# Recognition of an RNA 2',3'-cyclic phosphodiesterase by a nanobody

A histidine on a beta strand, part of a His-x-Thr motif, marked the binding site on the RNA 2',3'-cyclic phosphodiesterase of Alcanivorax. Around it lay another such motif, several aromatic side chains, and loops rich in proline and charged residues.

Target sequence: MRCFIGIPVTDALADQCVTLSHSMGRATPIANLHLTLAFLGEQTQSALSQLHGSLTELAGENPPFQQLLNRCEPFPQEQGPFMALTGAACPALKQLHHDLWLCLQGYGFSPEERPFRPHITLAKPGLTQTPFKAIGDWVLPVNTLVLYRSELGEPFPSYEPLAQFPLLAGD

Starting nanobody: QLQLVESGGGLVQAGGSMRLSCAASGSIIYSLMGWHRQAPGKQRELVAAILDETTYYDDSVKGRFTISRDNTKNTVYLQMNSLKVEDTAVYYCARENGDGGYWDYWGQGTQVTVSS

In silico complex, binder last:
Amino acid sequence: MRCFIGIPVTDALADQCVTLSHSMGRATPIANLHLTLAFLGEQTQSALSQLHGSLTELAGENPPFQQLLNRCEPFPQEQGPFMALTGAACPALKQLHHDLWLCLQGYGFSPEERPFRPHITLAKPGLTQTPFKAIGDWVLPVNTLVLYRSELGEPFPSYEPLAQFPLLAGD
Amino acid sequence: QLQLVESGGGLVQAGGSMRLSCAASGSIIYSLMGWHRQAPGKQRELVAAILDETTYYDDSVKGRFTISRDNTKNTVYLQMNSLKVEDTAVYYCARENGDGGYWDYWGQGTQVTVSS
């Protein structure tokens, strides 16, 4: 099964994302909104079961925090093809991403060579969509990590939460 | 699981034309599909992409390359015209995962070599 680890987008930020994407072609479904930390690729149930305890411990050692995404812009290229919320990783997000990849490397995963670019995908614009850029104050609460299963689907993949790992440090 | 198989690569003289094909093992009708290339010593780069009727091209290939698809054959094409030596690369077909910027299914690649 294809899997990734991400931060769910819920509540007020999810509503803001839907409002932004309302006029965009092919908006990301509210249930699919997230910020990806690590793409794991194809994994077995056994491999995922081996990660569970380490992910629980890792998440529990990081405090909850807030991540600002201050741009709404075409992504990953200047011209798209997507629209996303983007922003520089705050120190806590850099630490969480670093700790996650140290854990994953212990299980034989390799990090992407490209720099980490925090983003929440809002849409895949349609033929008539005109991309725009905006500055804003979009805040992602980071309280839990989720292990997602990604299944092929039309017009969007289906993301199933397999496990949740609360951030507990400072509690 | 989706499999992607590229074909049509080879050797061509500068100024020539070549058509690449990417056969998918399942439906790609609603998928963002892309052609990427990796030249020797360089990072893999997106060359062209297609979603429904919307197409995207890197500036280096605009006006020379055309991406298209045949949904009845689950196949994506890259028509490459006016080829330059700098177009020499391994060309990869890929499917985007619905998440923005993550290409999660890749073909094995086909070599395109443009000789002067």

Each round mutated the current lead, the best design up to that point. All structures and changes in binding were computed, and none was measured. Residues are numbered sequentially along each chain, without an antibody numbering scheme.

## CDR3 on the target strands and CDR2 beside Arg26

The first round combined p.Ser27Lys in CDR1 with p.Glu96Val in CDR3, giving a poorer predicted binder. Binder Ser27 had only grazed target Glu154, whereas Glu96 had rested against target Phe82 and formed a salt bridge with Lys124. The variant could not be placed reliably on the target. Loss of the acid was a plausible cause, but the two mutations were not separated.

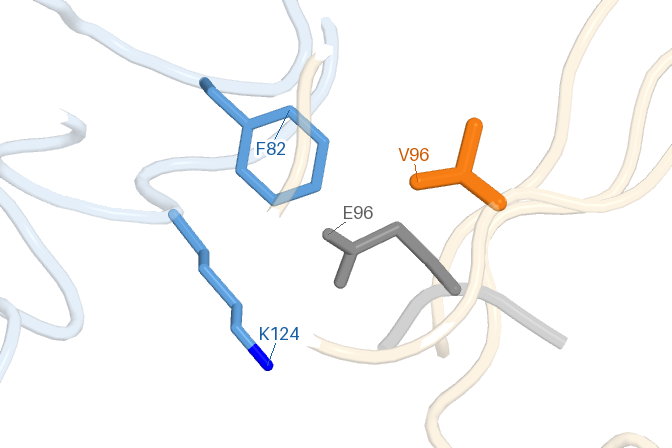
The p.Glu96Val mutation beside target Phe82 and Lys124, with the old side chain gray, the new one orange and target residues blue. Here and below, any dashes link polar atoms that lie close in one sampled model; the text counts only contacts that most of the models share.

The CDR3 pair p.Gly101Asp and p.Tyr102Gly was predicted to be tolerated, with no gain, and was not kept. The packing of Tyr102 against target Thr36 and His119 disappeared, and Asp101 hydrogen-bonded to those residues instead. Binder Asp99 lost its hydrogen bonds to target His34 and Thr36, while binder Tyr105 gained one to Arg2. The new contacts may have roughly offset the old.

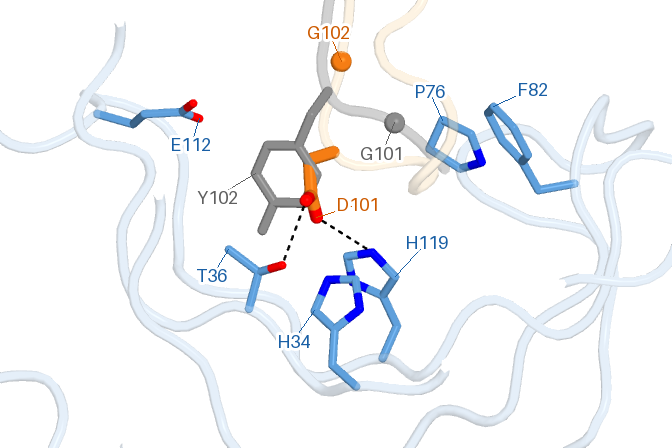
The p.Gly101Asp and p.Tyr102Gly mutations among target His34, Thr36, Phe82 and His119.

In CDR2, p.Asp52Ala was predicted to be harmless, and the current lead stayed as it was. Asp52 had formed a salt bridge with target Arg26, while alanine made no lasting contact. The bridge apparently contributed little, as can happen when the cost of shedding water cancels the attraction between charges.

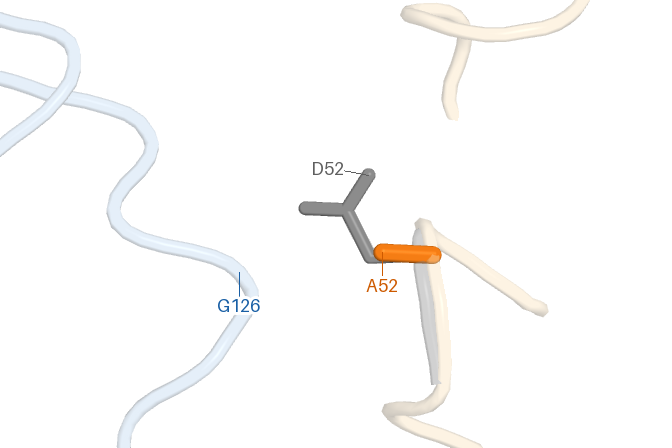
The p.Asp52Ala mutation near target Gly126, with the old binder laid onto the new pose.

With p.Glu96His alone, the nanobody was expected to be a weaker binder. No dependable structure emerged to show what became of the contacts with target Phe82 and Lys124. Histidine is bulkier than glutamate and lacks its negative charge, and either difference could have mattered.

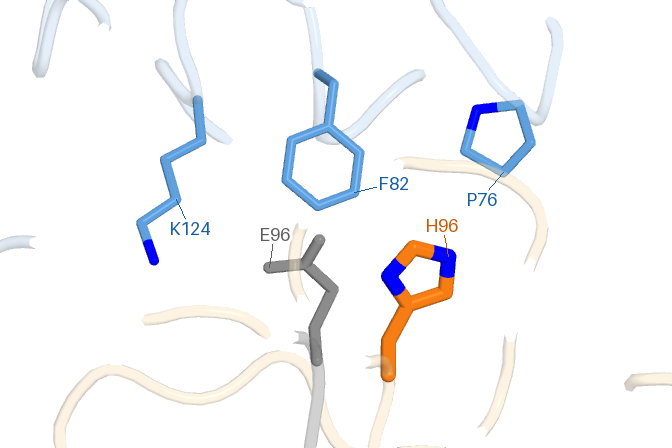
The p.Glu96His mutation beside target Pro76, Phe82 and Lys124.

The mutation p.Tyr102Asp was computed to be neutral and was not retained. Where the ring had lain against target Thr36 and His119, the short acid merely brushed Thr36. Elsewhere, the backbone of binder Leu46 gained a hydrogen bond to target Gln77, and binder Thr54 moved from Leu127 to Pro125. The ring seemed dispensable, at least with an aspartate in this part of the loop.

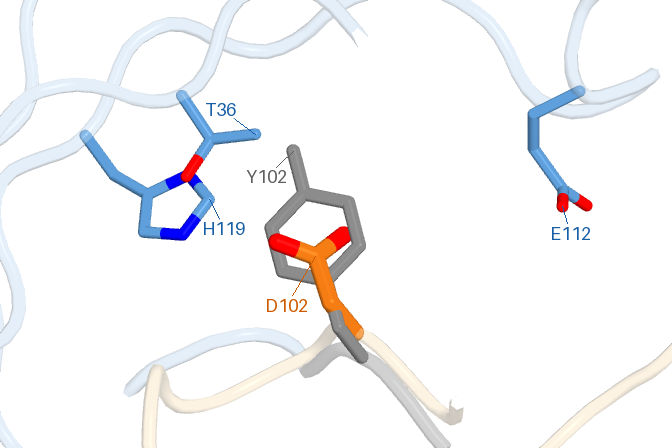
The p.Tyr102Asp mutation beside target Thr36, Glu112 and His119.

## The interface rim and the His-x-Thr motifs

In CDR1, p.Ile29Arg was predicted to be advantageous, and the variant became the current lead. Neither isoleucine nor arginine touched the target consistently, although binder Tyr102 gained packing against target Phe39. Exchanging a hydrophobic side chain for a charged one may have suited a position outside the interface, but the contacts did not clearly explain the gain.

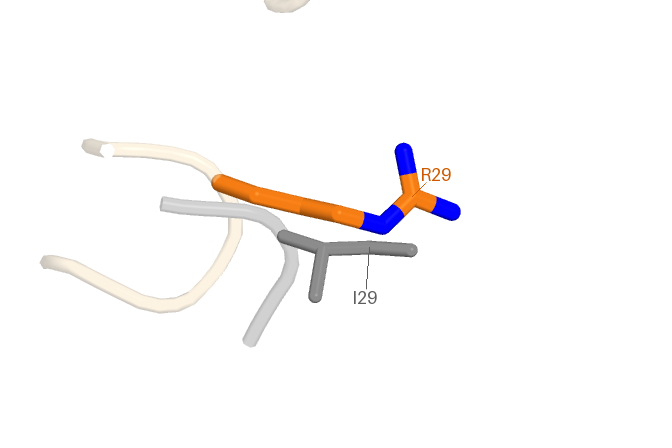
The p.Ile29Arg mutation, with no target residue near enough to be drawn.

On the Arg29 background, p.Thr55Pro in CDR2 together with p.Tyr102Asp left predicted binding about the same, and neither was kept. Position 55 made no persistent contact before or after. Asp102 gave up the tyrosine's packing against target Thr36, Phe39, Glu112 and His119, while the backbone of binder Asn97 gained a hydrogen bond to target Arg2. Extensive contact was thus a poor guide to whether a residue could be replaced.

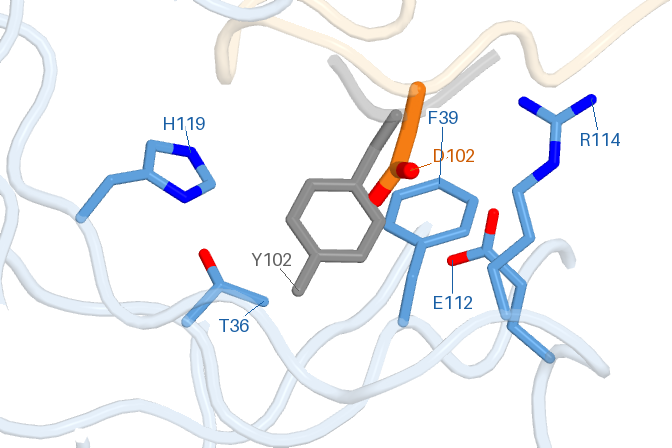
The p.Tyr102Asp mutation among target Thr36, Phe39, Glu112, Arg114 and His119.

Two CDR2 mutations, p.Asp52Gln and p.Tyr56Gln, were together computed to be unfavorable. In the current lead, Asp52 paired with target Arg26 and Tyr56 leaned on Gln79, but the variant's binding mode was uncertain. The earlier tolerance of Ala52 cast suspicion on the loss of Tyr56, although a penalty specific to Gln52 could not be excluded.

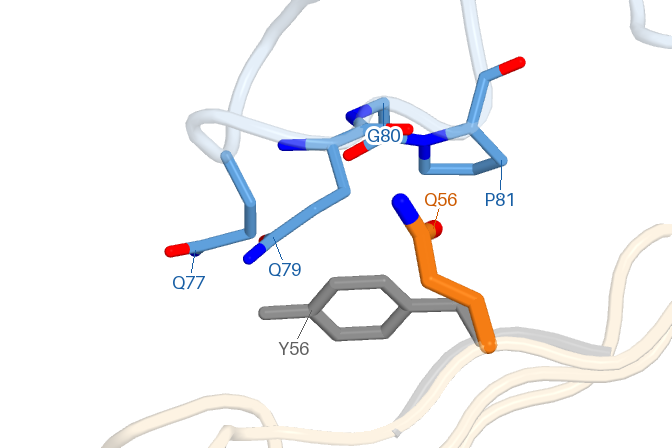
The p.Tyr56Gln mutation near target Gln77, Gln79, Gly80 and Pro81, with the variant laid onto the earlier design's pose.

A charge reversal in CDR3, p.Asp99Arg, was predicted to be tolerated but did not displace the current lead. Aspartate had hydrogen-bonded to target His34 and Thr36. Arginine kept the backbone hydrogen bond to Thr121 and lay against Phe4, His34, Phe39 and Tyr159, bringing its charge close to target Arg2. The added packing may have balanced that repulsion and the lost hydrogen bonds.

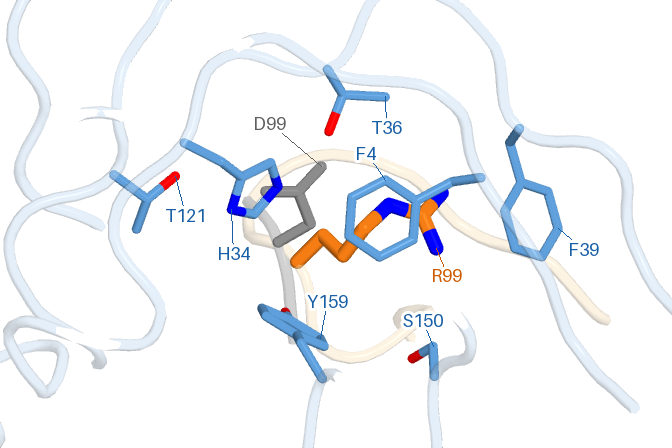
The p.Asp99Arg mutation among target Phe4, His34, Thr36, Phe39, Thr121 and Tyr159.

The next round, p.Glu96Met, was predicted to be damaging. No trustworthy complex was obtained, even though methionine resembles glutamate in length and often packs well with aromatic rings. In this lead, Glu96 touched target Phe82 without bridging to Lys124, so that salt bridge alone could not explain the preference. The carboxylate may also have helped to shape CDR3.

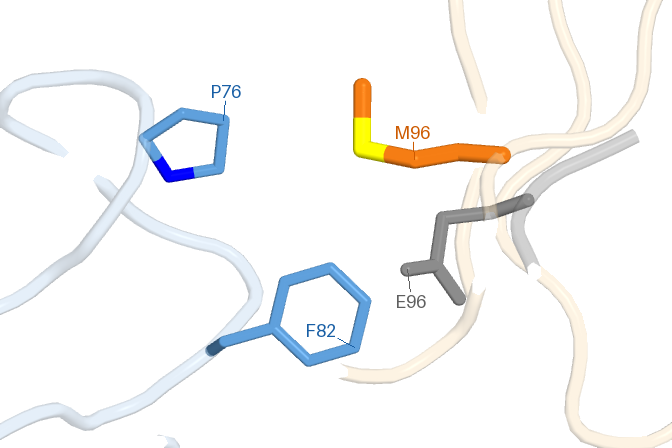
The p.Glu96Met mutation beside target Pro76 and Phe82.

Introducing p.Tyr102Ser produced a poorer predicted binder. The ring that had covered target Thr36, Phe39, Glu112 and His119 was gone, and the model settled on no clear arrangement. Every tolerated removal of this ring had placed an aspartate at 101 or 102, which suggested that an acid offered some compensation that serine could not.

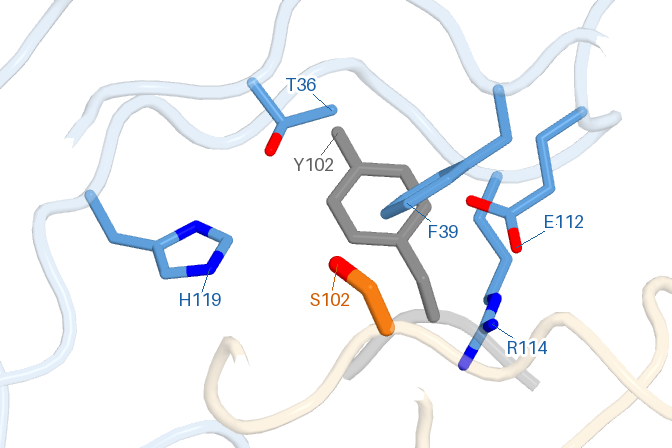
The p.Tyr102Ser mutation among target Thr36, Phe39, Glu112, Arg114 and His119.

## The Phe82 patch and the surrounding charged residues

In CDR1, p.Leu32Tyr was expected to give a much stronger binder, and it joined Arg29 in the current lead. Leucine had touched target Pro81 and Phe82, and tyrosine kept both contacts while reaching Pro76. Binder Leu51 and Thr54 also closed on Pro81, although some packing was lost, including that of binder Tyr102 on His119. Aromatic rings stack well against proline and phenylalanine, so a better fit to this patch was the likely explanation.

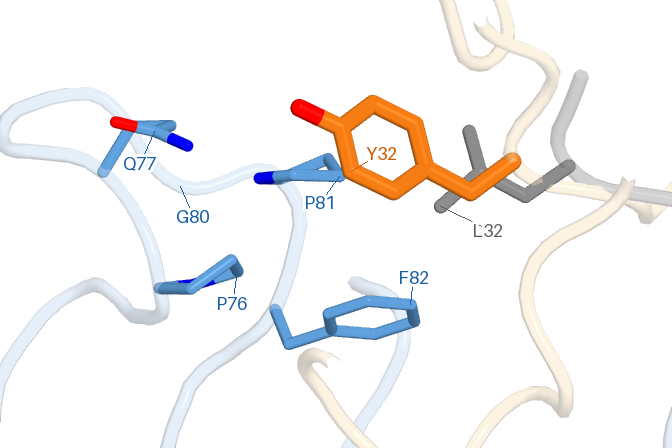
The p.Leu32Tyr mutation beside target Pro76, Pro81 and Phe82.

Nearby, p.Tyr30Asp was computed to make little difference and was not adopted. Tyrosine had lain against target Arg26, Glu154 and Pro155. Aspartate preserved the backbone hydrogen bond to Lys124 and formed a salt bridge with Arg26, but it sat near the negative charge of Glu154. Repulsion and lost packing probably cancelled the new attraction.

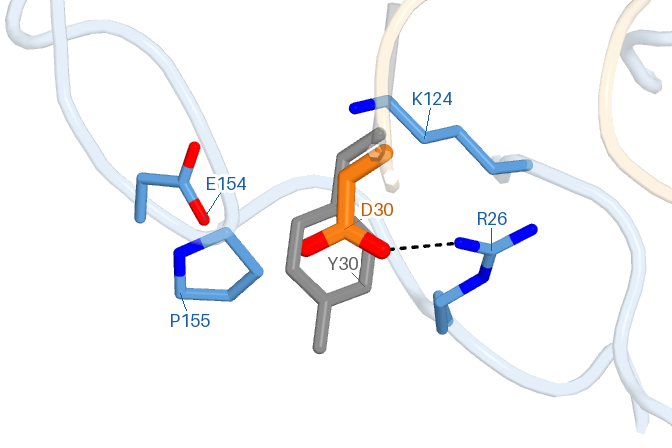
The p.Tyr30Asp mutation among target Arg26, Lys124, Glu154 and Pro155.

The CDR2 mutation p.Asp52Pro was predicted to be severely harmful. The nanobody shifted on the target, and Pro52 met Glu154 where aspartate had paired with Arg26. Binder Ser27 lost its hydrogen bond to Glu154, and Tyr30 lost its contacts with target Arg26 and Lys124. Since alanine had been tolerated in an earlier lead, proline's constraint on the backbone was a likelier cause than the missing charge.

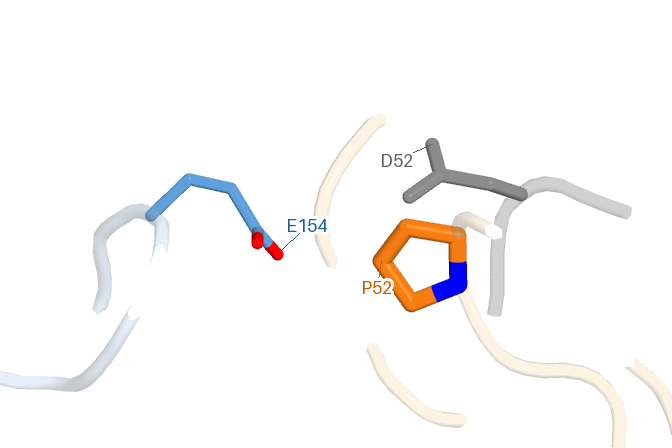
The p.Asp52Pro mutation beside target Glu154, with the old binder laid onto the new pose.

With p.Asp104Val in CDR3, a weaker binder was expected. Valine still touched target Phe39, but the backbone hydrogen bond to Arg2 was lost. Other contacts rearranged, with binder Asp99 trading its hydrogen bond to target Thr36 for one to Tyr159. A branched, uncharged residue may have disturbed the loop and suited the neighboring arginine less well.

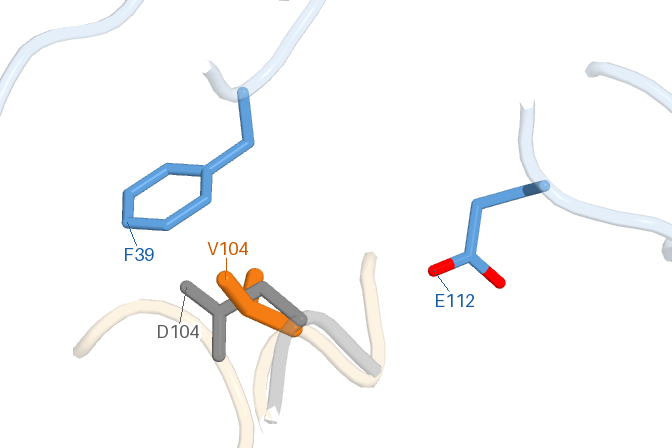
The p.Asp104Val mutation beside target Phe39 and Glu112, with the old binder laid onto the new pose.

The mutation p.Tyr32Trp was computed to be strongly unfavorable. Tyrosine had fitted against target Pro76, Pro81 and Phe82, whereas the tryptophan variant had no convincing placement. Taken with the leucine result, this suggested a space that tyrosine filled and the broader indole overfilled, though loss of the hydroxyl could also have contributed.

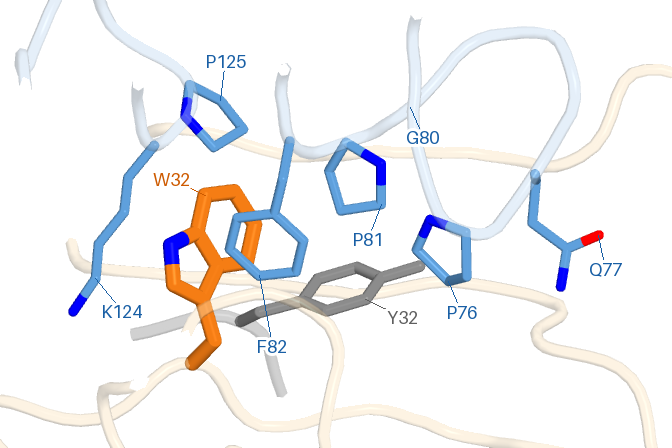
The p.Tyr32Trp mutation among target Pro76, Pro81, Phe82, Lys124 and Pro125.

Together, p.Tyr30Glu in CDR1 and p.Arg95Tyr in CDR3 were predicted to be helpful, and both were kept. Glu30 formed salt bridges with target Arg26 and Lys124, retained the tyrosine's packing against Glu154 and Pro155, and made backbone hydrogen bonds to Lys124 and Glu154. Its greater length may have allowed contacts that aspartate had missed. Tyr95 settled against target Leu152, which arginine had scarcely reached, and binder Asn97 gained hydrogen bonds to Lys124 and the backbone of Gly153. Neither mutation was tried alone, so the credit belonged to the pair.

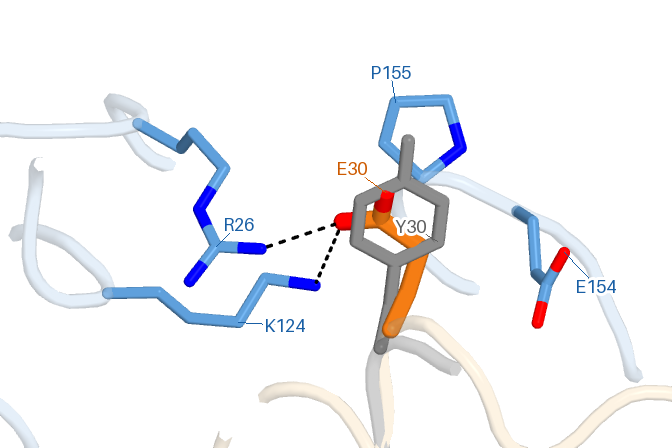
The p.Tyr30Glu mutation among target Arg26, Lys124, Glu154 and Pro155.

## The interface as a whole

The best design carried p.Ile29Arg, p.Tyr30Glu, p.Leu32Tyr and p.Arg95Tyr. It was a far better predicted binder than the starting nanobody, and its interface was modelled with confidence.

Final nanobody: QLQLVESGGGLVQAGGSMRLSCAASGSIRESYMGWHRQAPGKQRELVAAILDETTYYDDSVKGRFTISRDNTKNTVYLQMNSLKVEDTAVYYCAYENGDGGYWDYWGQGTQVTVSS

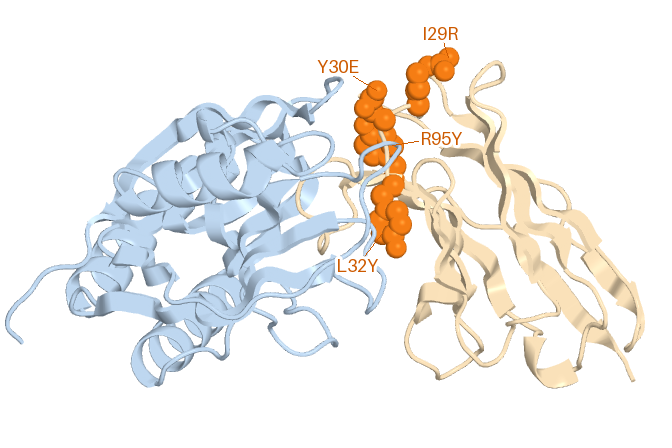
The final complex, with the target pale blue, the binder pale orange and the side chains that differ from the start as orange spheres.

The predictions most clearly favored tyrosine at binder position 32, against target Pro81 and Phe82, over both leucine and tryptophan. They also favored keeping glutamate at 96 beside the same patch. Glutamate at 30, between target Arg26 and Lys124, was preferred in combination with tyrosine at 95 on Leu152. Arginine was preferred to isoleucine at 29, without a direct contact to account for it.

Along the target strands, the predictions favored aspartate over valine at binder position 104, near Arg2 and Phe39. Position 99 accepted either a hydrogen-bonding aspartate or a well-packed arginine, and position 102 gave up its tyrosine without penalty only when an aspartate stood there or at 101. In CDR2, the salt bridge from Asp52 appeared optional, while keeping Tyr56 was the cautious choice. The changes predicted to be most costly, and so the first to avoid, were proline at 52 and tryptophan at 32.